Side-chain replacements in a minibinder against a DUF4198 domain-containing protein

The target was a DUF4198 domain-containing protein from Sphingomonadaceae.

Target sequence: MPALLPLIRGAQRSKFDLLGNATSITTAQPFTVKVLYGGKGLAKTDVTLFREAGFYDGKKVAAELHTDASGKFTVTPPDAGRYLLLARYRDMAPSGAAARYYSYCVTLAFEAM

Starting binder sequence: SSEELFQIVVKENREIAEEIGLSEEKFQKLVERIRQAFKKFGSKRAWARTVQFADDGKVPFESEPLN

Here is the predicted structure of the unmutated complex.
């Protein structure tokens, strides 16, 4: 089981979240990330990987990723540098709520060595 | 710095803010919090952040970063 990064104490976790070990990411090596909604893996979800250096060569999007049935996907960074994983999700609010929708944007920034 | 990654995050959250009619004042409060998170990224190898919006006009809720 990959080690989970500790969260800062005293903060509330979001209903829409990304879990992964982001402390030892190496180029050309895959690492696994899980997309969670309400504590469950969220299948068939699109995640975009952006590469910081891609601004300079016009290829900001390094990958379009899709979660499997358990809510997992793998990332294999092609080059050293900084990256951003980004996903969005919208859920209908419960009946009777003041809002009609809850919309989420989750990001995971990391450095590959 | 990660200015380009910061601008991507701001752009994506602005799209949601516009869809729900969030005021510019409230959106700029969110942008400042995203900016502070990216300053921390400059001293760390990773962080995560989730922004939750509701179409009720309130300031968006944020979760804590990882690591």
């Amino acid at each position: 089981m990959p080690a989970l990064l500790p969260l800062i104490r005293g903060a509330q976790r979001s209903k829409f979240d990304l879990l992964g070990n982001a402390t030892s990411i190496t180029t050309a090596q895959p690492f696994t990330v899980k997309v969670l909604y309400g504590g469950k893996g969220l299948a068939k979800t699109d995640v975009t990987l952006f590469r910081e250096a891609g601004f300079y060569d016009g290829k900001k999007v390094a990958a379009e990723l899709h979660t499997d049935a358990s809510g997992k996907f793998t990332v294999t960074p092609p080059d050293a540098g900084r990256y951003l994983l980004l996903a969005r999700y919208r859920d209908m609010a419960p009946s009777g709520a003041a809002a009609r929708y809850y919309s989420y944007c989750v990001t995971l920034a990391f450095e590959a060595m | 710095s990660s200015e380009e990654l910061f601008q991507i995050v701001v752009k994506e959250n602005r799209e949601i803010a516009e869809e729900i009619g969030l005021s510019e004042e409230k959106f700029q409060k969110l942008v400042e919090r995203i900016r502070q998170a990216f300053k921390k990224f400059g001293s760390k190898r990773a962080w995560a952040r989730t922004v939750q919006f509701a179409d009720d006009g309130k300031v968006p809720f944020e979760s804590e970063p990882l690591n």

All structures and effects on binding were computational predictions, not measurements.

All told, the F53I variant was predicted to bind more weakly than the starting design. In the binder's first strand, F53 had packed against target S103 and formed a backbone hydrogen bond with it. Isoleucine lost both contacts and lay against target Y102, while binder D55 stopped packing on target R100. The shorter, branched side chain apparently anchored this end of the strand less well.

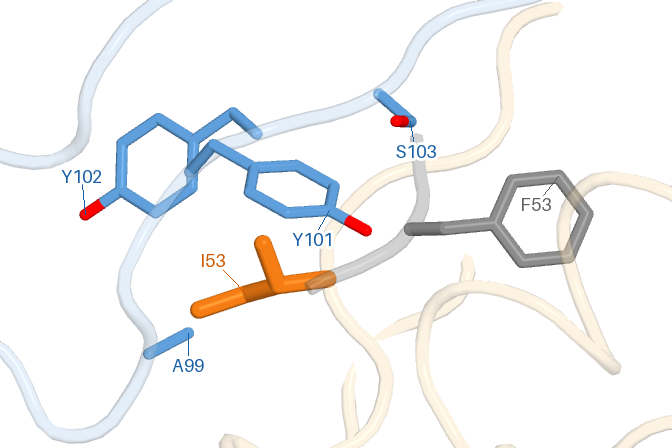
F53I near target Y102 and S103, with the old side chain gray, the new one orange and target residues blue. In every panel, a dashed line is a polar contact in that particular model; the text follows the consensus of the predictions, so the two can differ.

When V51M was applied to the same strand, predicted binding went down. The backbone hydrogen bond to target C105 survived, but neighboring binder T50 lost its contacts with target F16 and V106. New contacts from binder I16 and R45 did not compensate. Valine favors strand geometry, and the longer methionine may have unsettled it.

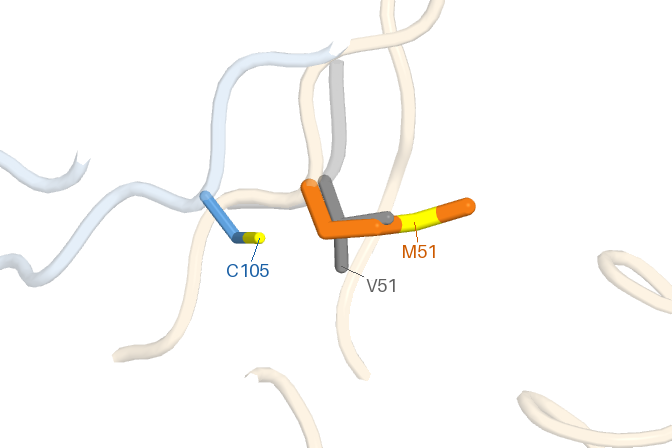
V51M beside target C105.

There was reason to expect that S63V made binding weaker. S63, in the binder's second strand, had rested on target S14. Valine met target R13 instead, and binder A46 lost its packing on target F110. A small polar side chain may have suited these polar surroundings better.

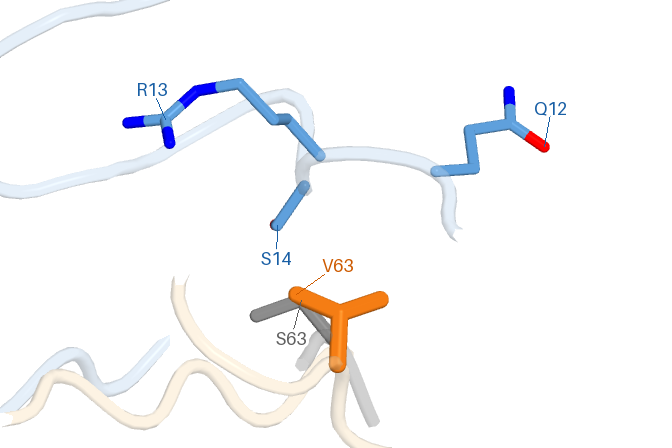
S63V with target Q12, R13 and S14.

The predicted effect of E4V, judged against the running best, was neutral. Glutamate and valine both packed on target F55 from the binder's first helix, suggesting that the contact did not depend on charge.

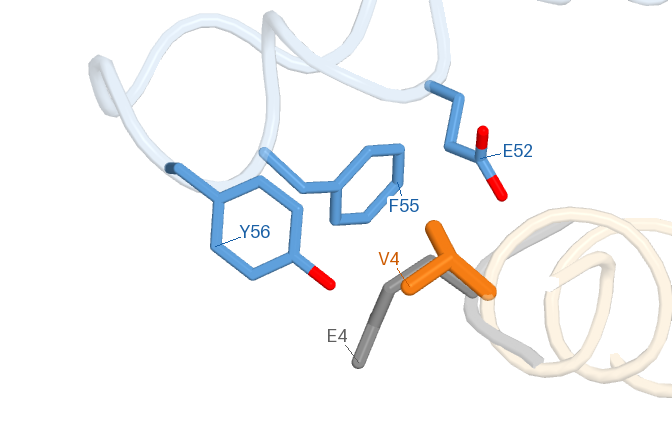
E4V with target E52, F55 and Y56.

The modelled interaction of the E4M variant kept the strength of the running best. Methionine also lay against target F55, so a longer nonpolar side chain offered no evident advantage. Neither replacement at this position was retained.

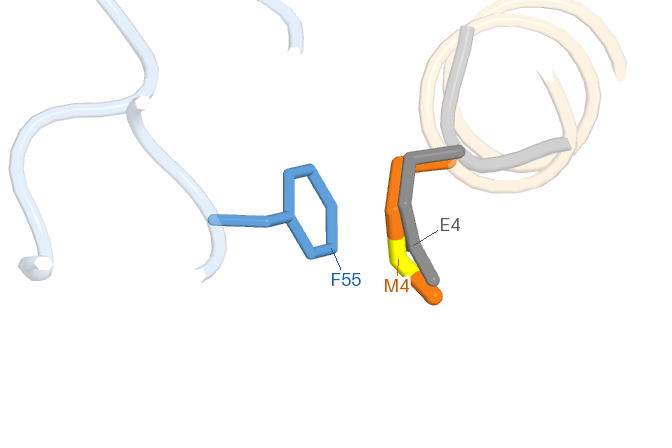
E4M beside target F55.

When F41Q was introduced, the computed verdict for binding was impairment. From a binder loop, F41 had packed against target R82, A109 and F110, whereas glutamine only grazed R82. A polar amide was probably a poor substitute for a ring that could cover both nonpolar groups and the flank of an arginine.

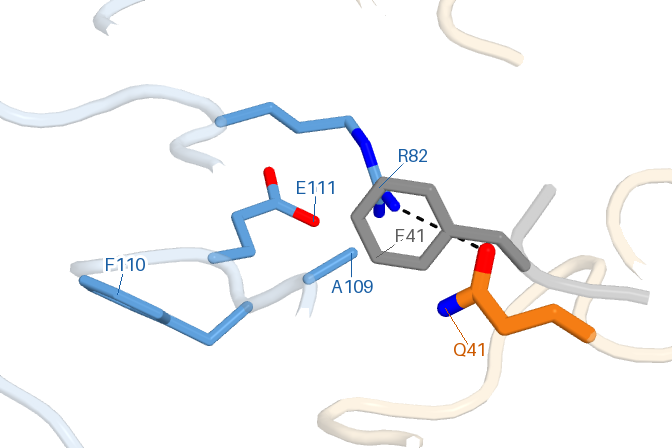
F41Q with target R82, A109, F110 and E111.

Overall, the A48V variant was predicted to bind more weakly. A48, in the binder's first strand, had packed on target L108, but valine only brushed that residue and others nearby. Binder T50 lost its contacts with target F16 and V106, and binder I16 took over from N13 against target C105. Branching close to the backbone may have crowded the paired strands.

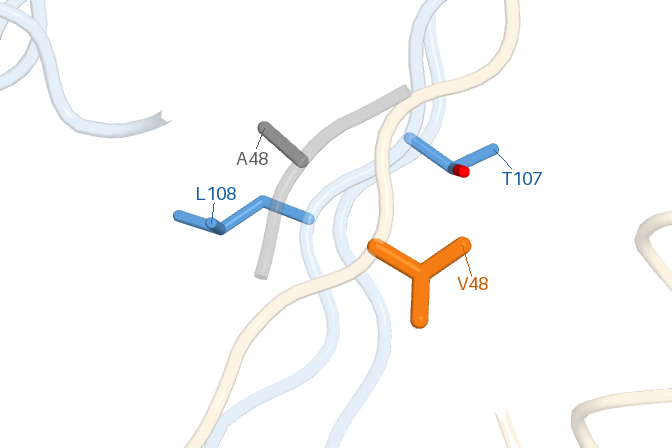
A48V with target T107 and L108.

With T50I applied, predicted binding stayed flat. This first-strand threonine had packed on target S14, F16 and V106 and formed a hydrogen bond to the F16 backbone. Isoleucine, which has no hydroxyl, kept only the packing on F16 and V106, while binder Q52 gained contact with target Y102. Nonpolar packing seemingly made up for the missing bond.

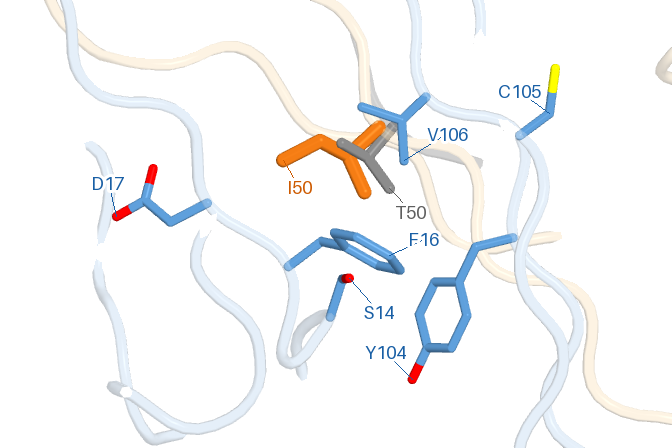
T50I with target S14, F16, Y104 and V106.

P65E was expected to make binding neither stronger nor weaker. The proline, in the binder's second strand, had no consistent contact with the target. Glutamate reached target L7, I8 and R9, and binder A48 also met I8, but these additions along a target loop brought no computed benefit.

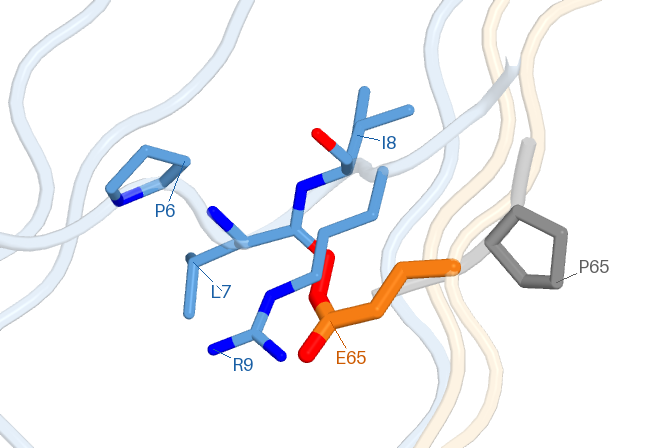
P65E with target P6, L7, I8 and R9.

Judged against the running best, the computed effect of A48K was neutral. Lysine preserved the alanine's packing on target L108 and added a salt bridge to target D17, along with packing and a hydrogen bond to the backbone at target L18. The backbone of binder S1 also bonded to target E52. Unlike valine, the unbranched chain could presumably bend out of a tight space, although its new contacts yielded no net gain.

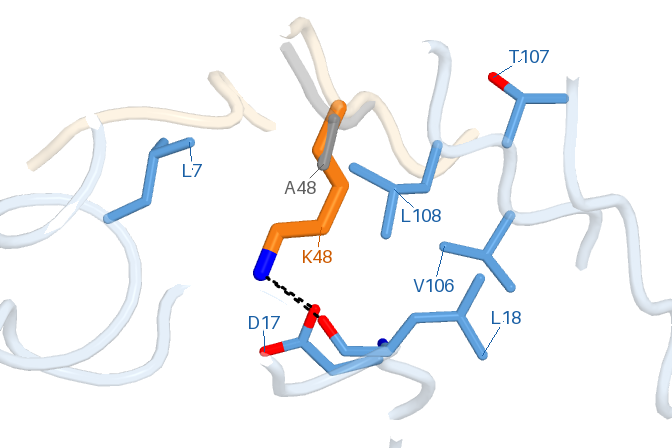
A48K with target D17, L18 and L108.

The modelled interaction of the N13T variant lost a great deal of strength against the running best. N13 had packed on target C105 from the binder's first helix. Threonine made no lasting contact, and binder W47 stopped packing on target A109. Contact with C105 may have helped seat the helix, though these few changes did not fully explain so large a loss.

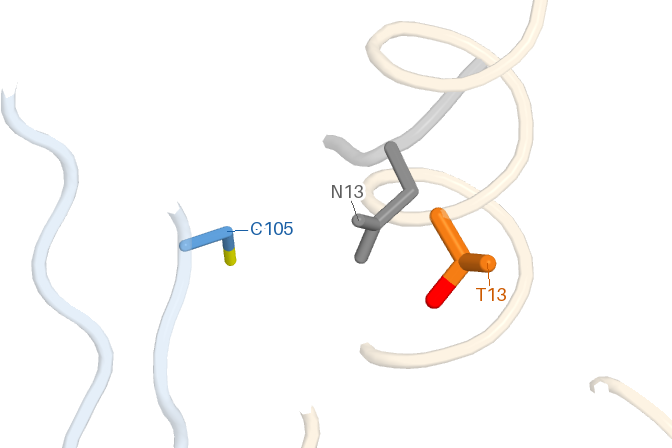
N13T near target C105.

When A48G was introduced, the computed verdict was improvement, and this variant became the running best. Glycine gave up the alanine's packing on target L108 and only skimmed T107 and L108, while the backbone of binder S1 gained a hydrogen bond to target E52. That bond had also appeared with lysine, so the contacts did not account for the gain. Removing the side chain may have eased the fit between the strands.

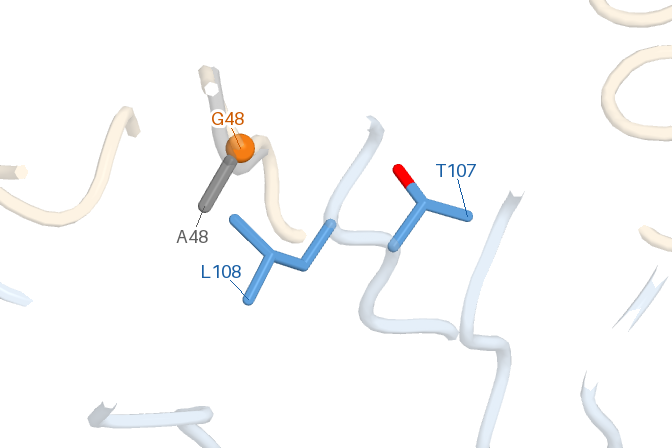
A48G with target T107 and L108.

All told, the N13V variant, built on the A48G design, was predicted to bind no differently. Valine maintained the asparagine's packing on target C105, so the amide appeared dispensable. Because valine and threonine are similar in shape, their contrast suggested that keeping this contact mattered more than size, although they were tested in different backgrounds.

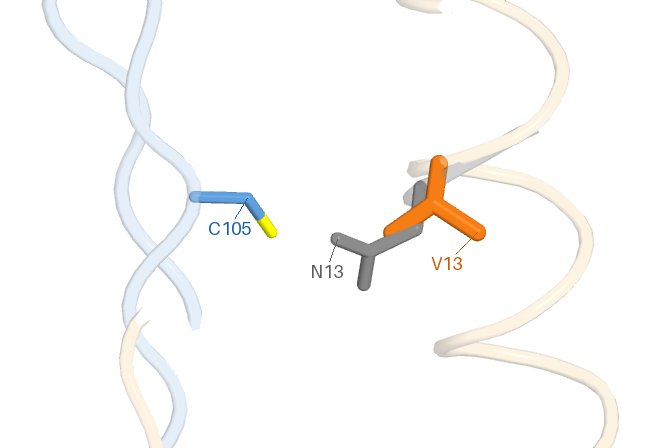
N13V beside target C105.

When R45S was applied, predicted binding went down. R45, in the loop leading into the binder's first strand, had formed a backbone hydrogen bond with target E111. Serine lost this bond and made only glancing contact with target A109, F110 and E111. The long arginine side chain may have helped hold the loop against the target.

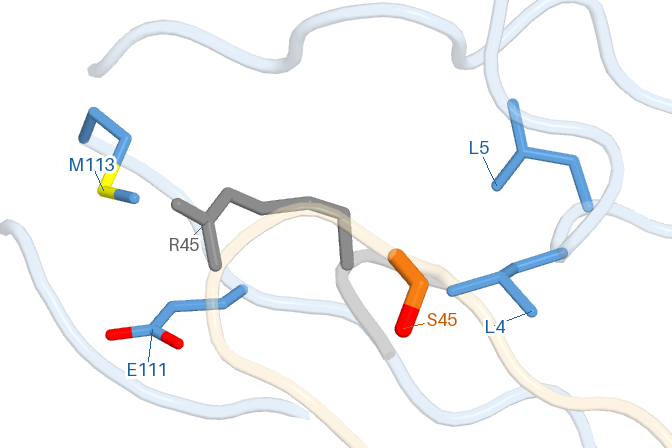
R45S with target L4, L5, E111 and M113.

There was reason to expect that F53K made binding far weaker. Lysine kept neither the phenylalanine's backbone hydrogen bond nor its packing with target S103, and the binder adopted a different pose in which this residue had no stable target contact. Together with the isoleucine result, this pointed to a preference for an aromatic ring here.

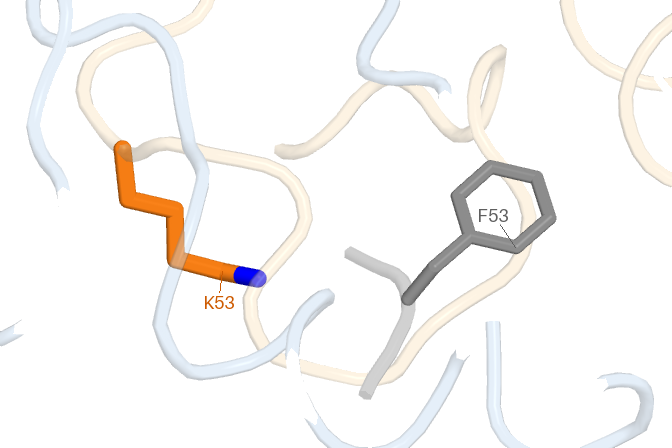
F53K with the old binder laid onto the new pose, and no target residue close enough to be drawn.

The predicted effect of R49H was neutral relative to the running best. Histidine preserved the hydrogen bonds from this first-strand position to target T107, as might be expected for bonds made by the binder's backbone. Binder D56 gained packing on target A99, while binder T50 lost contact with target F16 and binder S1 lost its bond to target E52.

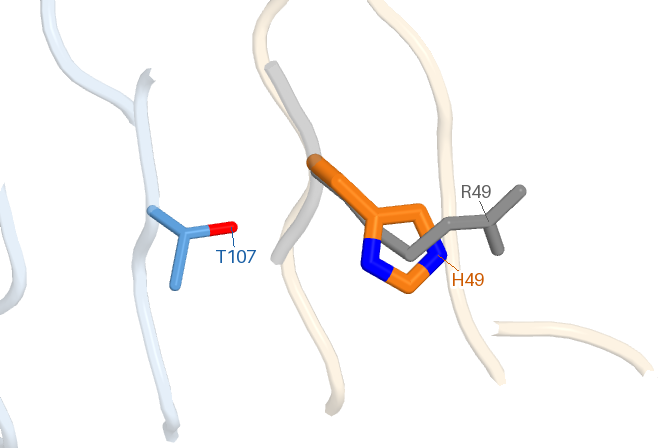
R49H beside target T107.

In the Q52E variant, the modelled interaction held the strength of the running best. Glutamate packed on target Y104 from the first strand just as the similarly shaped glutamine had, so the added charge seemed to be tolerated. Elsewhere, binder R45 gained a contact, A46 changed partners and S1 lost its hydrogen bond, with no net effect.

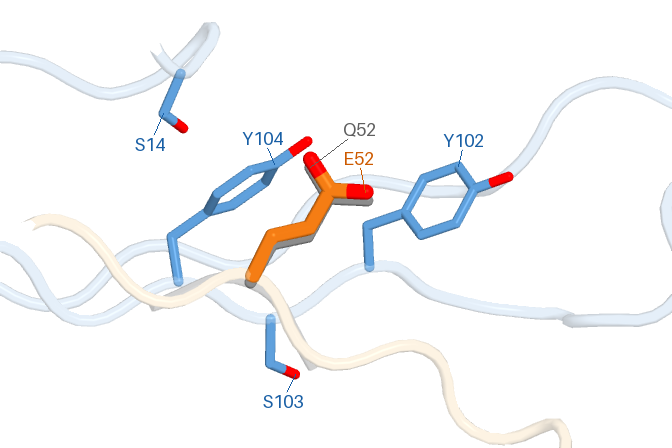
Q52E with target S14, Y102, S103 and Y104.

With N67V introduced, the computed verdict was no change. The binder's terminal asparagine had made no persistent contact, whereas valine settled against target L18, L19, G20 and L108. Binder A46 and L66 also gained contacts, and S1 lost its bond to target E52. The largely nonpolar patch suited valine chemically, but a mobile chain end may have gained little from occupying it.

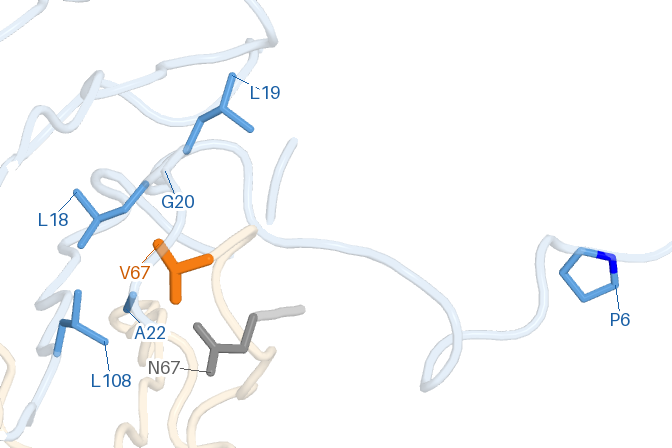
N67V with target L18, L19, G20 and L108.

Overall, the P60E variant was predicted to bind more strongly, and it became the running best. The proline, in the binder's second strand, had not engaged the target, and glutamate only grazed target I8, but the pose shifted. Binder D55 gained packing and a backbone hydrogen bond with target Y101. Binder T50 moved its hydrogen bond from the backbone of target F16 to that of S14, no longer packing on S14, and binder V9 lost contact with target T107. Removing proline's backbone constraint may have let the strand pairing extend, making the benefit indirect.

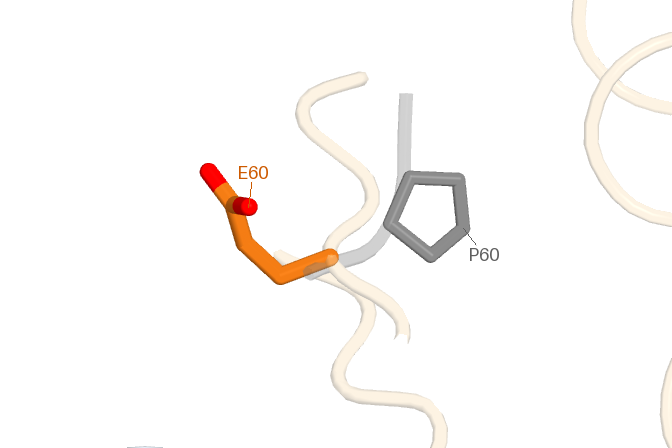
P60E, with no target residue close enough to be drawn.

The best design overall carried A48G and P60E. It had a confidently modelled interface and was predicted to bind far more strongly than the starting design.

Final binder sequence: SSEELFQIVVKENREIAEEIGLSEEKFQKLVERIRQAFKKFGSKRAWGRTVQFADDGKVEFESEPLN

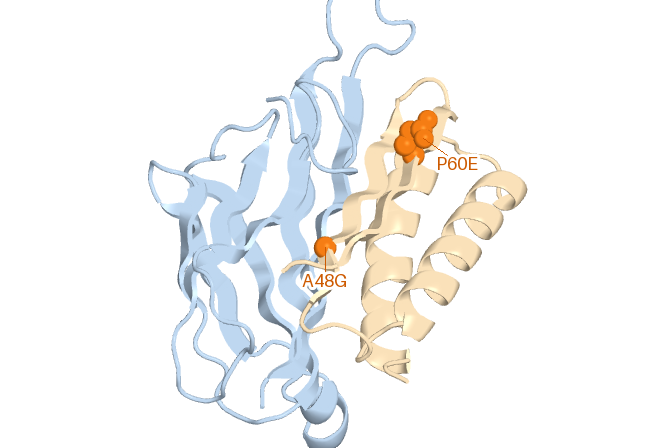
The final complex, with the target pale blue, the binder pale orange and the side chains that differ from the start as orange spheres.

For this target, the predictions favored a binder strand paired along an exposed target strand, with binder W47, R49, V51, F53 and D55 forming backbone hydrogen bonds to target A109, T107, C105, S103 and Y101. Among the binder residues tested, they preferred phenylalanine at 41 and 53, valine at 51, glycine at 48, arginine at 45, serine at 63 and glutamate over proline at 60. Position 13 appeared to need a side chain that reached target C105, as asparagine and valine did. In the first helix, nonpolar binder L5, I8 and V9 covered target F50 and L84, while binder E12, E15 and E19 formed salt bridges with target R88 and R90, though none of these positions was varied.

The predictions argued most strongly against lysine at binder position 53 and threonine at 13. They also disfavored isoleucine at 53, glutamine at 41, serine at 45, methionine at 51, and valine at 48 or 63. Positions 4, 49, 50 and 52 tolerated the replacements tried, and extra contacts from 65 or 67 brought no predicted gain. Both computed improvements came from residues that themselves hardly met the target, suggesting that a well-seated strand counted for more than added side-chain contacts.